Minibinder variants against a Mollicutes protein phosphatase

The target was a protein phosphatase from Mollicutes, or possibly one domain of it: MKIKISSLTHKGNYRKNNQDYLGYSKSIDGSFLAILCDGMGGHAKGEIASKTAVETFVERFEKETFNNKSEQEINQWFDDALSYSIEAMKKVAQNCPKKSDMGTTLSAIIFTNNKSYVINIGDSRVYKFSDNHLKQITVDQNLMNSNYDPEKIKECAQKLYGSRFNEMTYWKILTSALGPNKKMKPDNYIIDEIQGVYCLTSDGVHDYVDSQTFVDFLEVKNSLKSKTKNIVEFAMGNLSTDNLSIIIIEVK

The starting minibinder was: MGVYLNEKDIALTLQLSDGFRQLHKKLYEAGYKDIEVEVAKVLNEFRDVLKRAGEYTVEEIRDVLKINKKYLKKVSKEYGIELDIDLDN

All structures here were computed, and each verdict on binding is a prediction from a modelled interface rather than a measurement.

Trial 1, L14F+N44K, scored far below the starting design. Binder Leu14 had nestled among target Ala157, Tyr161, Met168 and Trp171, while binder Asn44 had hydrogen-bonded to the backbone and side chain of target Thr241. The variant could not be placed reliably. Crowding by phenylalanine, or repulsion between lysine and target Arg15, may have contributed.

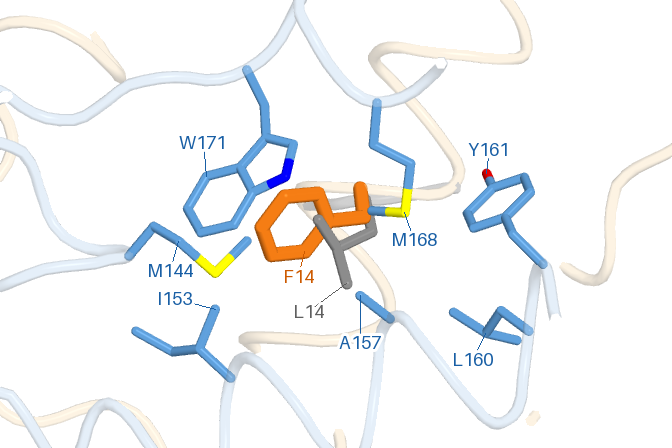
L14F overlaid on the earlier pose near target Tyr161 and Trp171, with the old side chain gray, the new one orange and target residues blue. Only one of the repeated predictions is pictured each time, with dashes for its possible hydrogen bonds; some don't hold up in repeat predictions, and the text doesn't count them.

In trial 2, I10V+R47L left predicted binding about the same. Binder residue 10 moved from target Ile153 to Trp171. Leucine at 47 gave up hydrogen bonds to target Tyr208 and Thr241 and a salt bridge to Asp242. Binder Arg21 gained a hydrogen bond to target Tyr208, perhaps compensating in part.

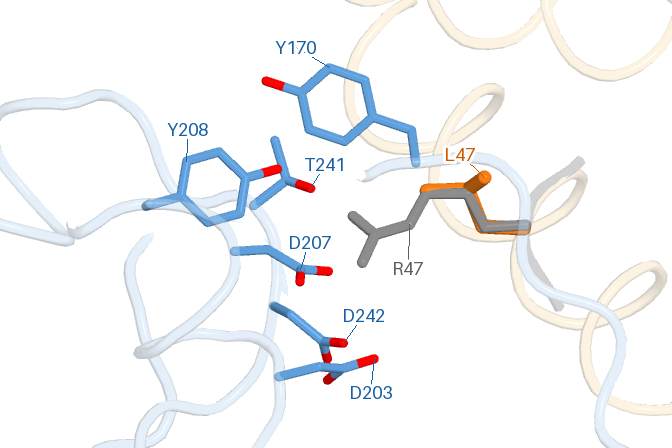
R47L beside target Tyr208, Thr241 and Asp242.

R21K, in trial 3, also scored level with the start. Binder Arg21 had rested against target Tyr170 and hydrogen-bonded to it, whereas lysine only grazed target Tyr208. That hydrogen bond therefore seemed dispensable.

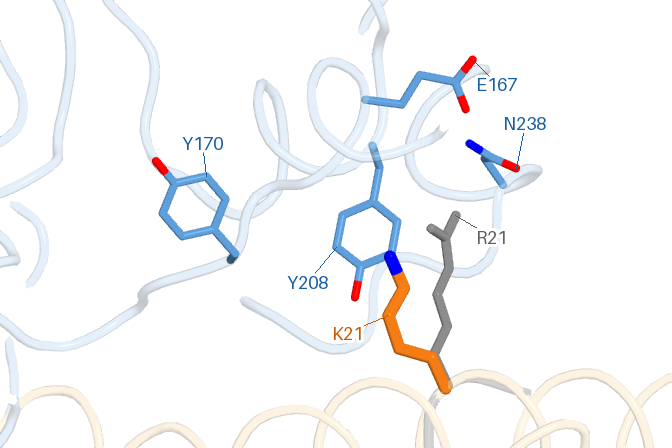
R21K near target Tyr170 and Tyr208.

With L14I+E36I in trial 4, the modelled interface deteriorated sharply. Binder Ile14 kept target Tyr161 and Met168 and reached Tyr170, but lost Ala157 and Trp171. Binder Ile36 could not replace glutamate's hydrogen bond to target Tyr14. Either isoleucine's different branching at 14 or the missing polar group at 36 could have been responsible.

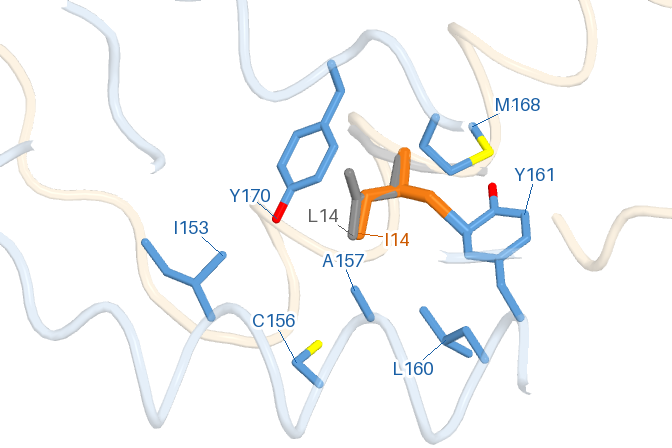
L14I among target Ala157, Tyr161, Met168 and Tyr170.

Trial 5, M1E+A40Y, was strongly disfavored by the calculation. Binder Met1 had made no lasting contact, whereas binder Ala40 had lain against target Tyr14. No dependable binding arrangement emerged, plausibly because a tyrosine ring could not fit the space of a methyl group.

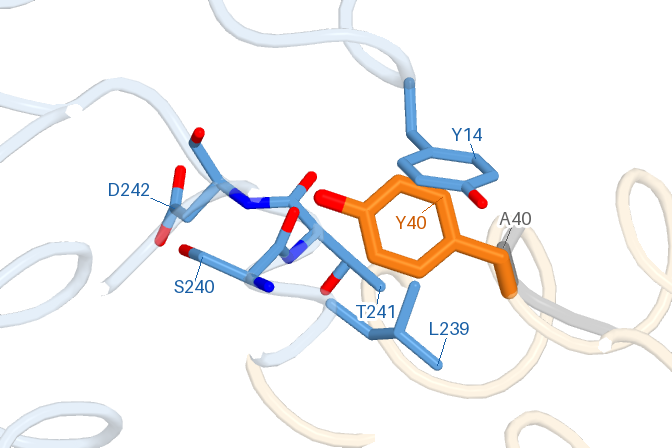
A40Y overlaid on the earlier pose near target Tyr14 and Thr241.

Trial 6 made the single mutation R47K, and predicted binding improved. In the binder's second helix, lysine gave up arginine's hydrogen bonds but formed salt bridges with target Asp203 as well as Asp242, and leaned on Trp171. Its compact charged tip apparently suited this acidic pair, despite the nearby positive charge of target Arg15. Binder Glu7 also gained a salt bridge to target Lys152. This variant replaced the start as the running best.

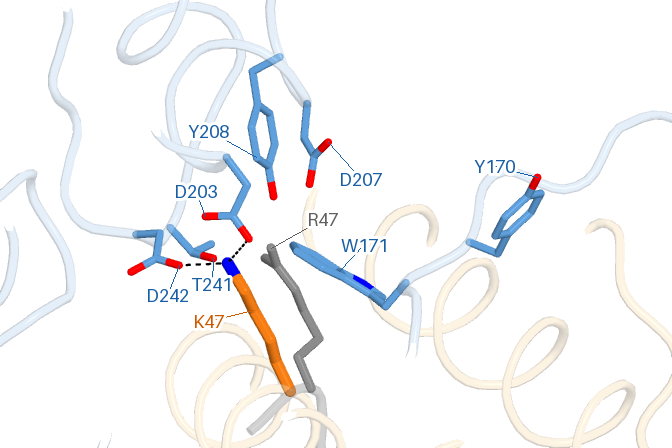
R47K with target Trp171, Asp203 and Asp242.

Q15E+R52Q reduced predicted binding in trial 7. Binder residue 15 lost its contact with target Tyr161, while residue 52 remained only loosely engaged. Near the binder's amino terminus, links to target Tyr148 and Lys152 also disappeared, suggesting a loosened first helix, though neither mutation was tested alone.

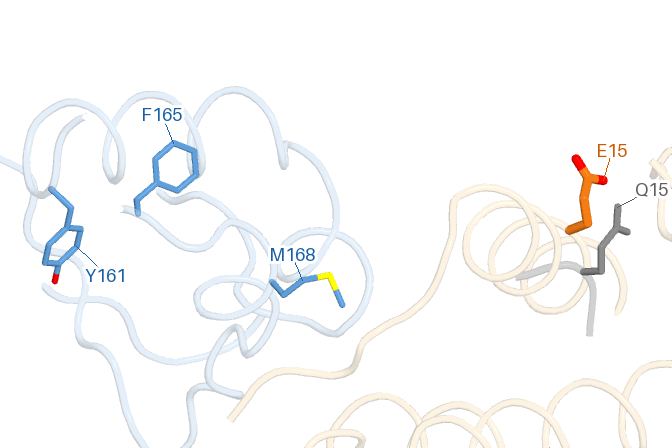
Q15E near target Tyr161, Phe165 and Met168.

In trial 8, R21Y+N44F scored far below the running best. Binder Tyr21 still touched target Tyr208 but lacked the hydrogen bond that arginine by then made to the Asp207 backbone. Binder Phe44 lay against target Arg15 and Asp242 without asparagine's hydrogen bonds to Thr241, and the binder shifted. Aromatic bulk seemed a poor substitute for directed polar contacts.

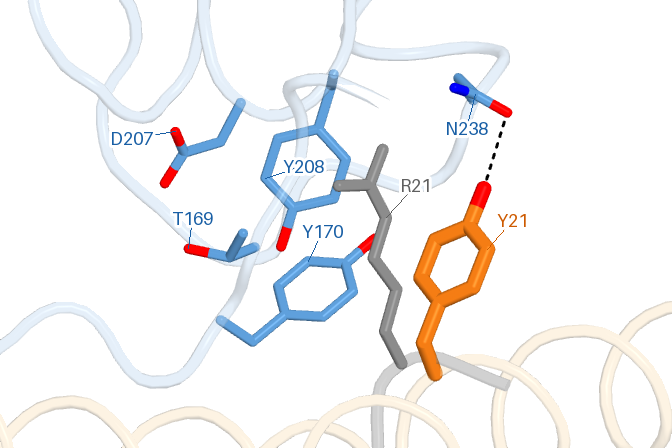
R21Y beside target Thr169, Asp207 and Tyr208.

Trial 9 introduced Y4D+E55D, and the modelled interface improved. Binder residue 4 only brushed target Tyr148 in either form. Binder Asp55 kept the salt bridge to target Lys182, and glutamate's close approach to the like-charged target Asp101 was absent. The shorter side chain may have eased repulsion, but that approach reappeared in later models, so the explanation is tentative. Both mutations were carried forward.

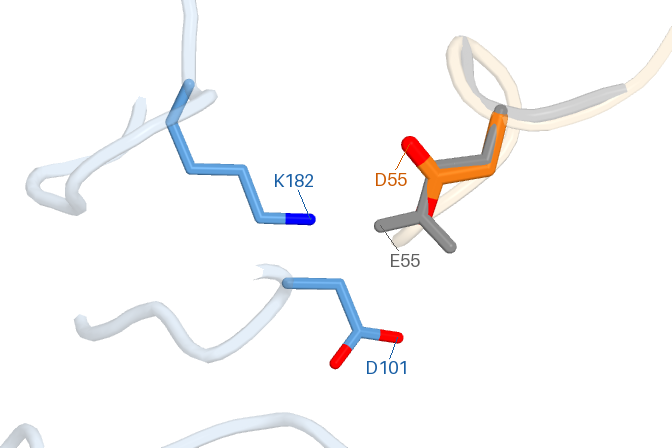
E55D with target Asp101 and Lys182.

Trial 10, L14F+R21V, was expected to be a much weaker binder. Binder Phe14 retained leucine's neighbors in the running best, target Phe165, Tyr170 and Trp171, and added Ile153. However, the binder moved, and its residues 10 to 12 lost packing contacts. Binder Val21 reached neither target Asp207 nor Tyr208. The larger ring may have displaced the first helix, although the loss of arginine could also have mattered.

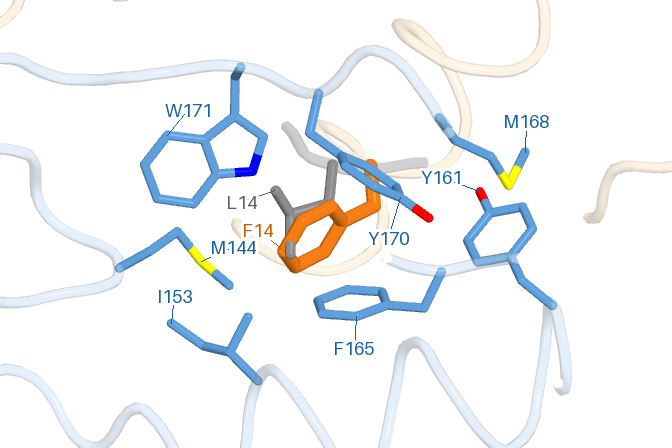
L14F among target Ile153, Phe165, Tyr170 and Trp171.

The calculation favored K41E+L43Q in trial 11. The new side chains made only glancing contacts, binder Glu41 with target Tyr14 and binder Gln43 with target Tyr208 and Thr241, which hardly explained the gain. Binder Lys47 recovered a salt bridge to target Asp203, so the benefit may have been indirect. Both mutations joined the running best.

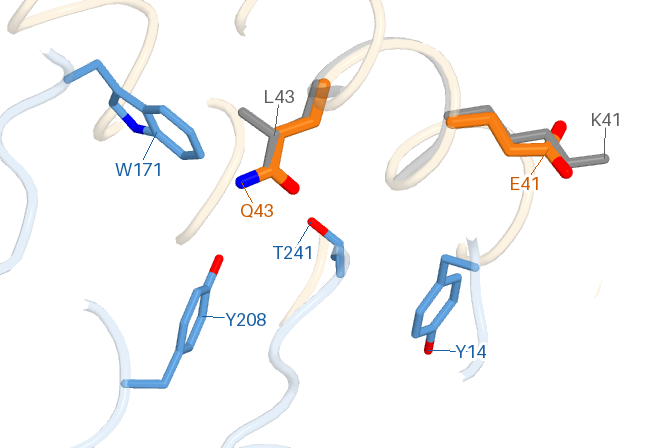
K41E+L43Q near target Tyr14, Tyr208 and Thr241.

A40N alone, in trial 12, greatly reduced predicted binding. Binder Ala40 had fitted against target Tyr14 and Thr241, and with asparagine the complex could not be modelled with confidence. Together with the tyrosine of trial 5, this suggested room for only a very small side chain.

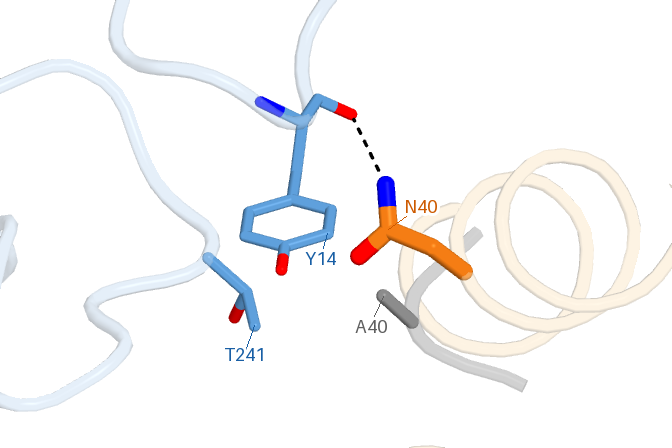
A40N beside target Tyr14 and Thr241.

Trial 13, H24V+V37Y, scored below the running best. Binder His24 had both touched and hydrogen-bonded to target Tyr14, and valine did neither. Binder Tyr37 now lay against that ring, and polar contacts formed elsewhere, but these apparently did not make up for the histidine.

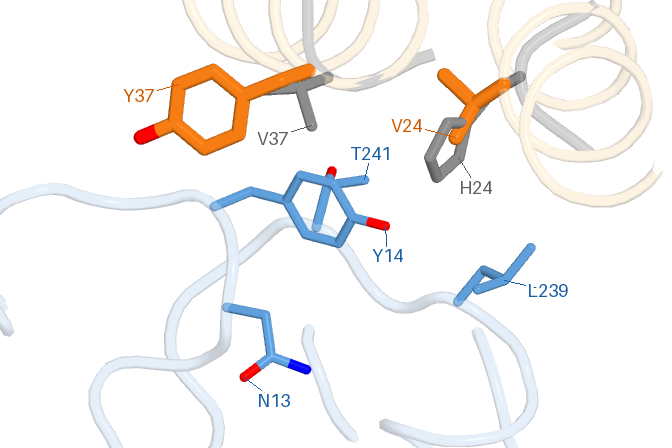
H24V+V37Y around target Tyr14, Leu239 and Thr241.

In trial 14, L5I was disfavored. The backbone of binder Leu5, in the amino-terminal loop, had hydrogen-bonded to target Tyr148. With isoleucine this bond disappeared, and the first helix exchanged several contacts for others. Branching next to the backbone may have altered the loop's preferred shape.

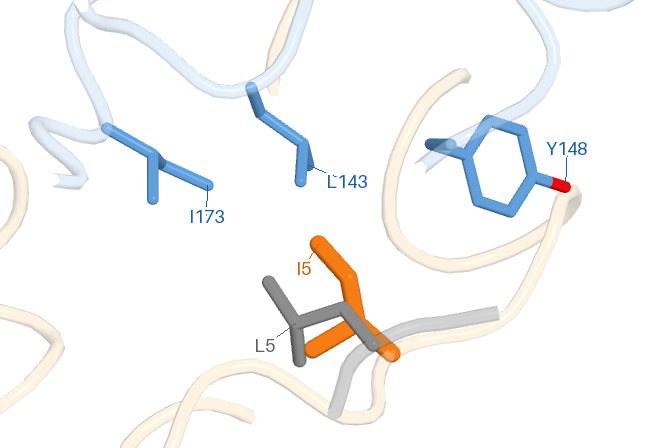
L5I near target Leu143, Tyr148 and Ile173.

The modelled interface deteriorated greatly with N44Y+D48E in trial 15. Like phenylalanine before it, binder Tyr44 contacted target Arg15 and Asp242 but forfeited the hydrogen bonds to Thr241. Binder Glu48 kept aspartate's charge yet lost its salt bridge to target Arg15. Reach and geometry appeared to matter here, although the two effects could not be separated.

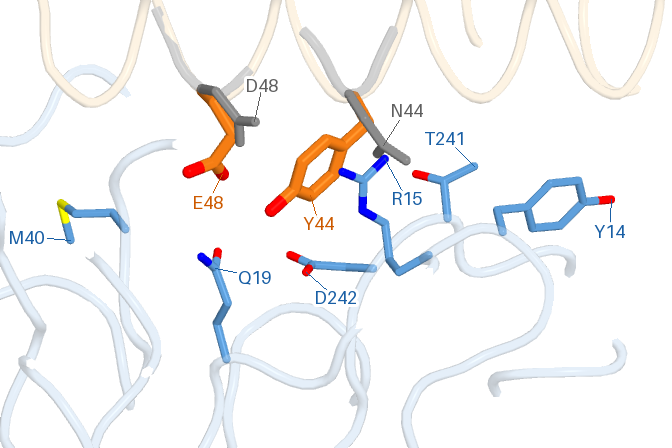
N44Y+D48E with target Arg15, Met40, Thr241 and Asp242.

Trial 16, L12D+L50S, left predicted binding essentially unchanged. Binder Asp12 stayed against target Tyr161 and added a hydrogen bond to it, while binder Ser50 largely withdrew from target Ile173. Binder Lys51 gained a backbone hydrogen bond to target Leu174. Gains and losses may have cancelled, and neither mutation was kept.

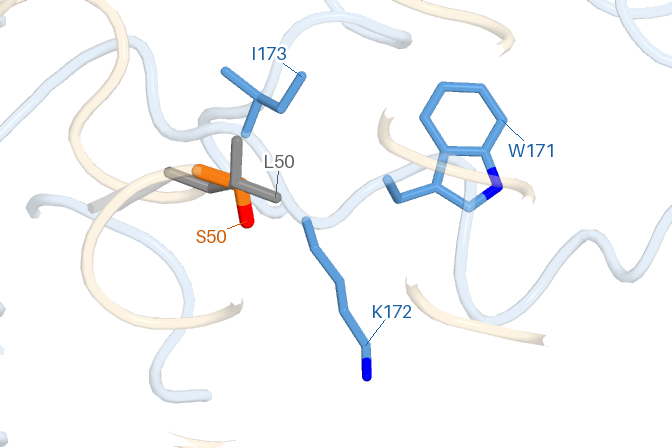
L50S beside target Trp171, Lys172 and Ile173.

The best design overall was that of trial 11, carrying Y4D+K41E+L43Q+R47K+E55D. It scored far above the start, and its interface was predicted with confidence. Its sequence was: MGVDLNEKDIALTLQLSDGFRQLHKKLYEAGYKDIEVEVAEVQNEFKDVLKRAGDYTVEEIRDVLKINKKYLKKVSKEYGIELDIDLDN

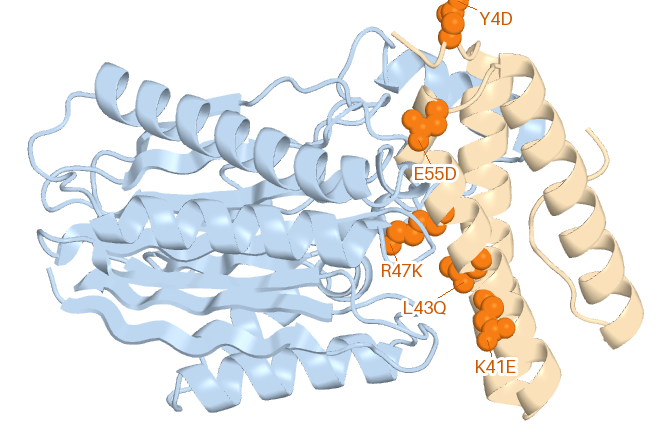
The final complex, with the target pale blue, the binder pale orange and side chains that differ from the start as orange spheres.

Against this target, the predictions favor a second helix with closely fitted polar side chains. Lysine was preferred to arginine at binder position 47, facing target Asp203 and Asp242. The best design also paired binder Asn44 with target Thr241, binder Asp48 with target Arg15, and binder Asp55 with target Lys182. Binder Lys51, which was never varied, bridged target Asp38, Asp123 and Asp203. Around target Tyr14, the calculations favor a small alanine at binder position 40, flanked by the hydrogen-bonding His24 and Glu36. Toward the binder's amino terminus, they favor leucine at 5, beside target Tyr148, and leucine at 14, against the target's aromatic patch.

The predictions argue most directly against enlarging binder residue 40 or placing isoleucine at 5. On the less certain evidence of paired mutations, they also argue against aromatic or positive side chains at 44, phenylalanine or isoleucine at 14, and nonpolar replacements for the residues that hydrogen-bond to target Tyr14.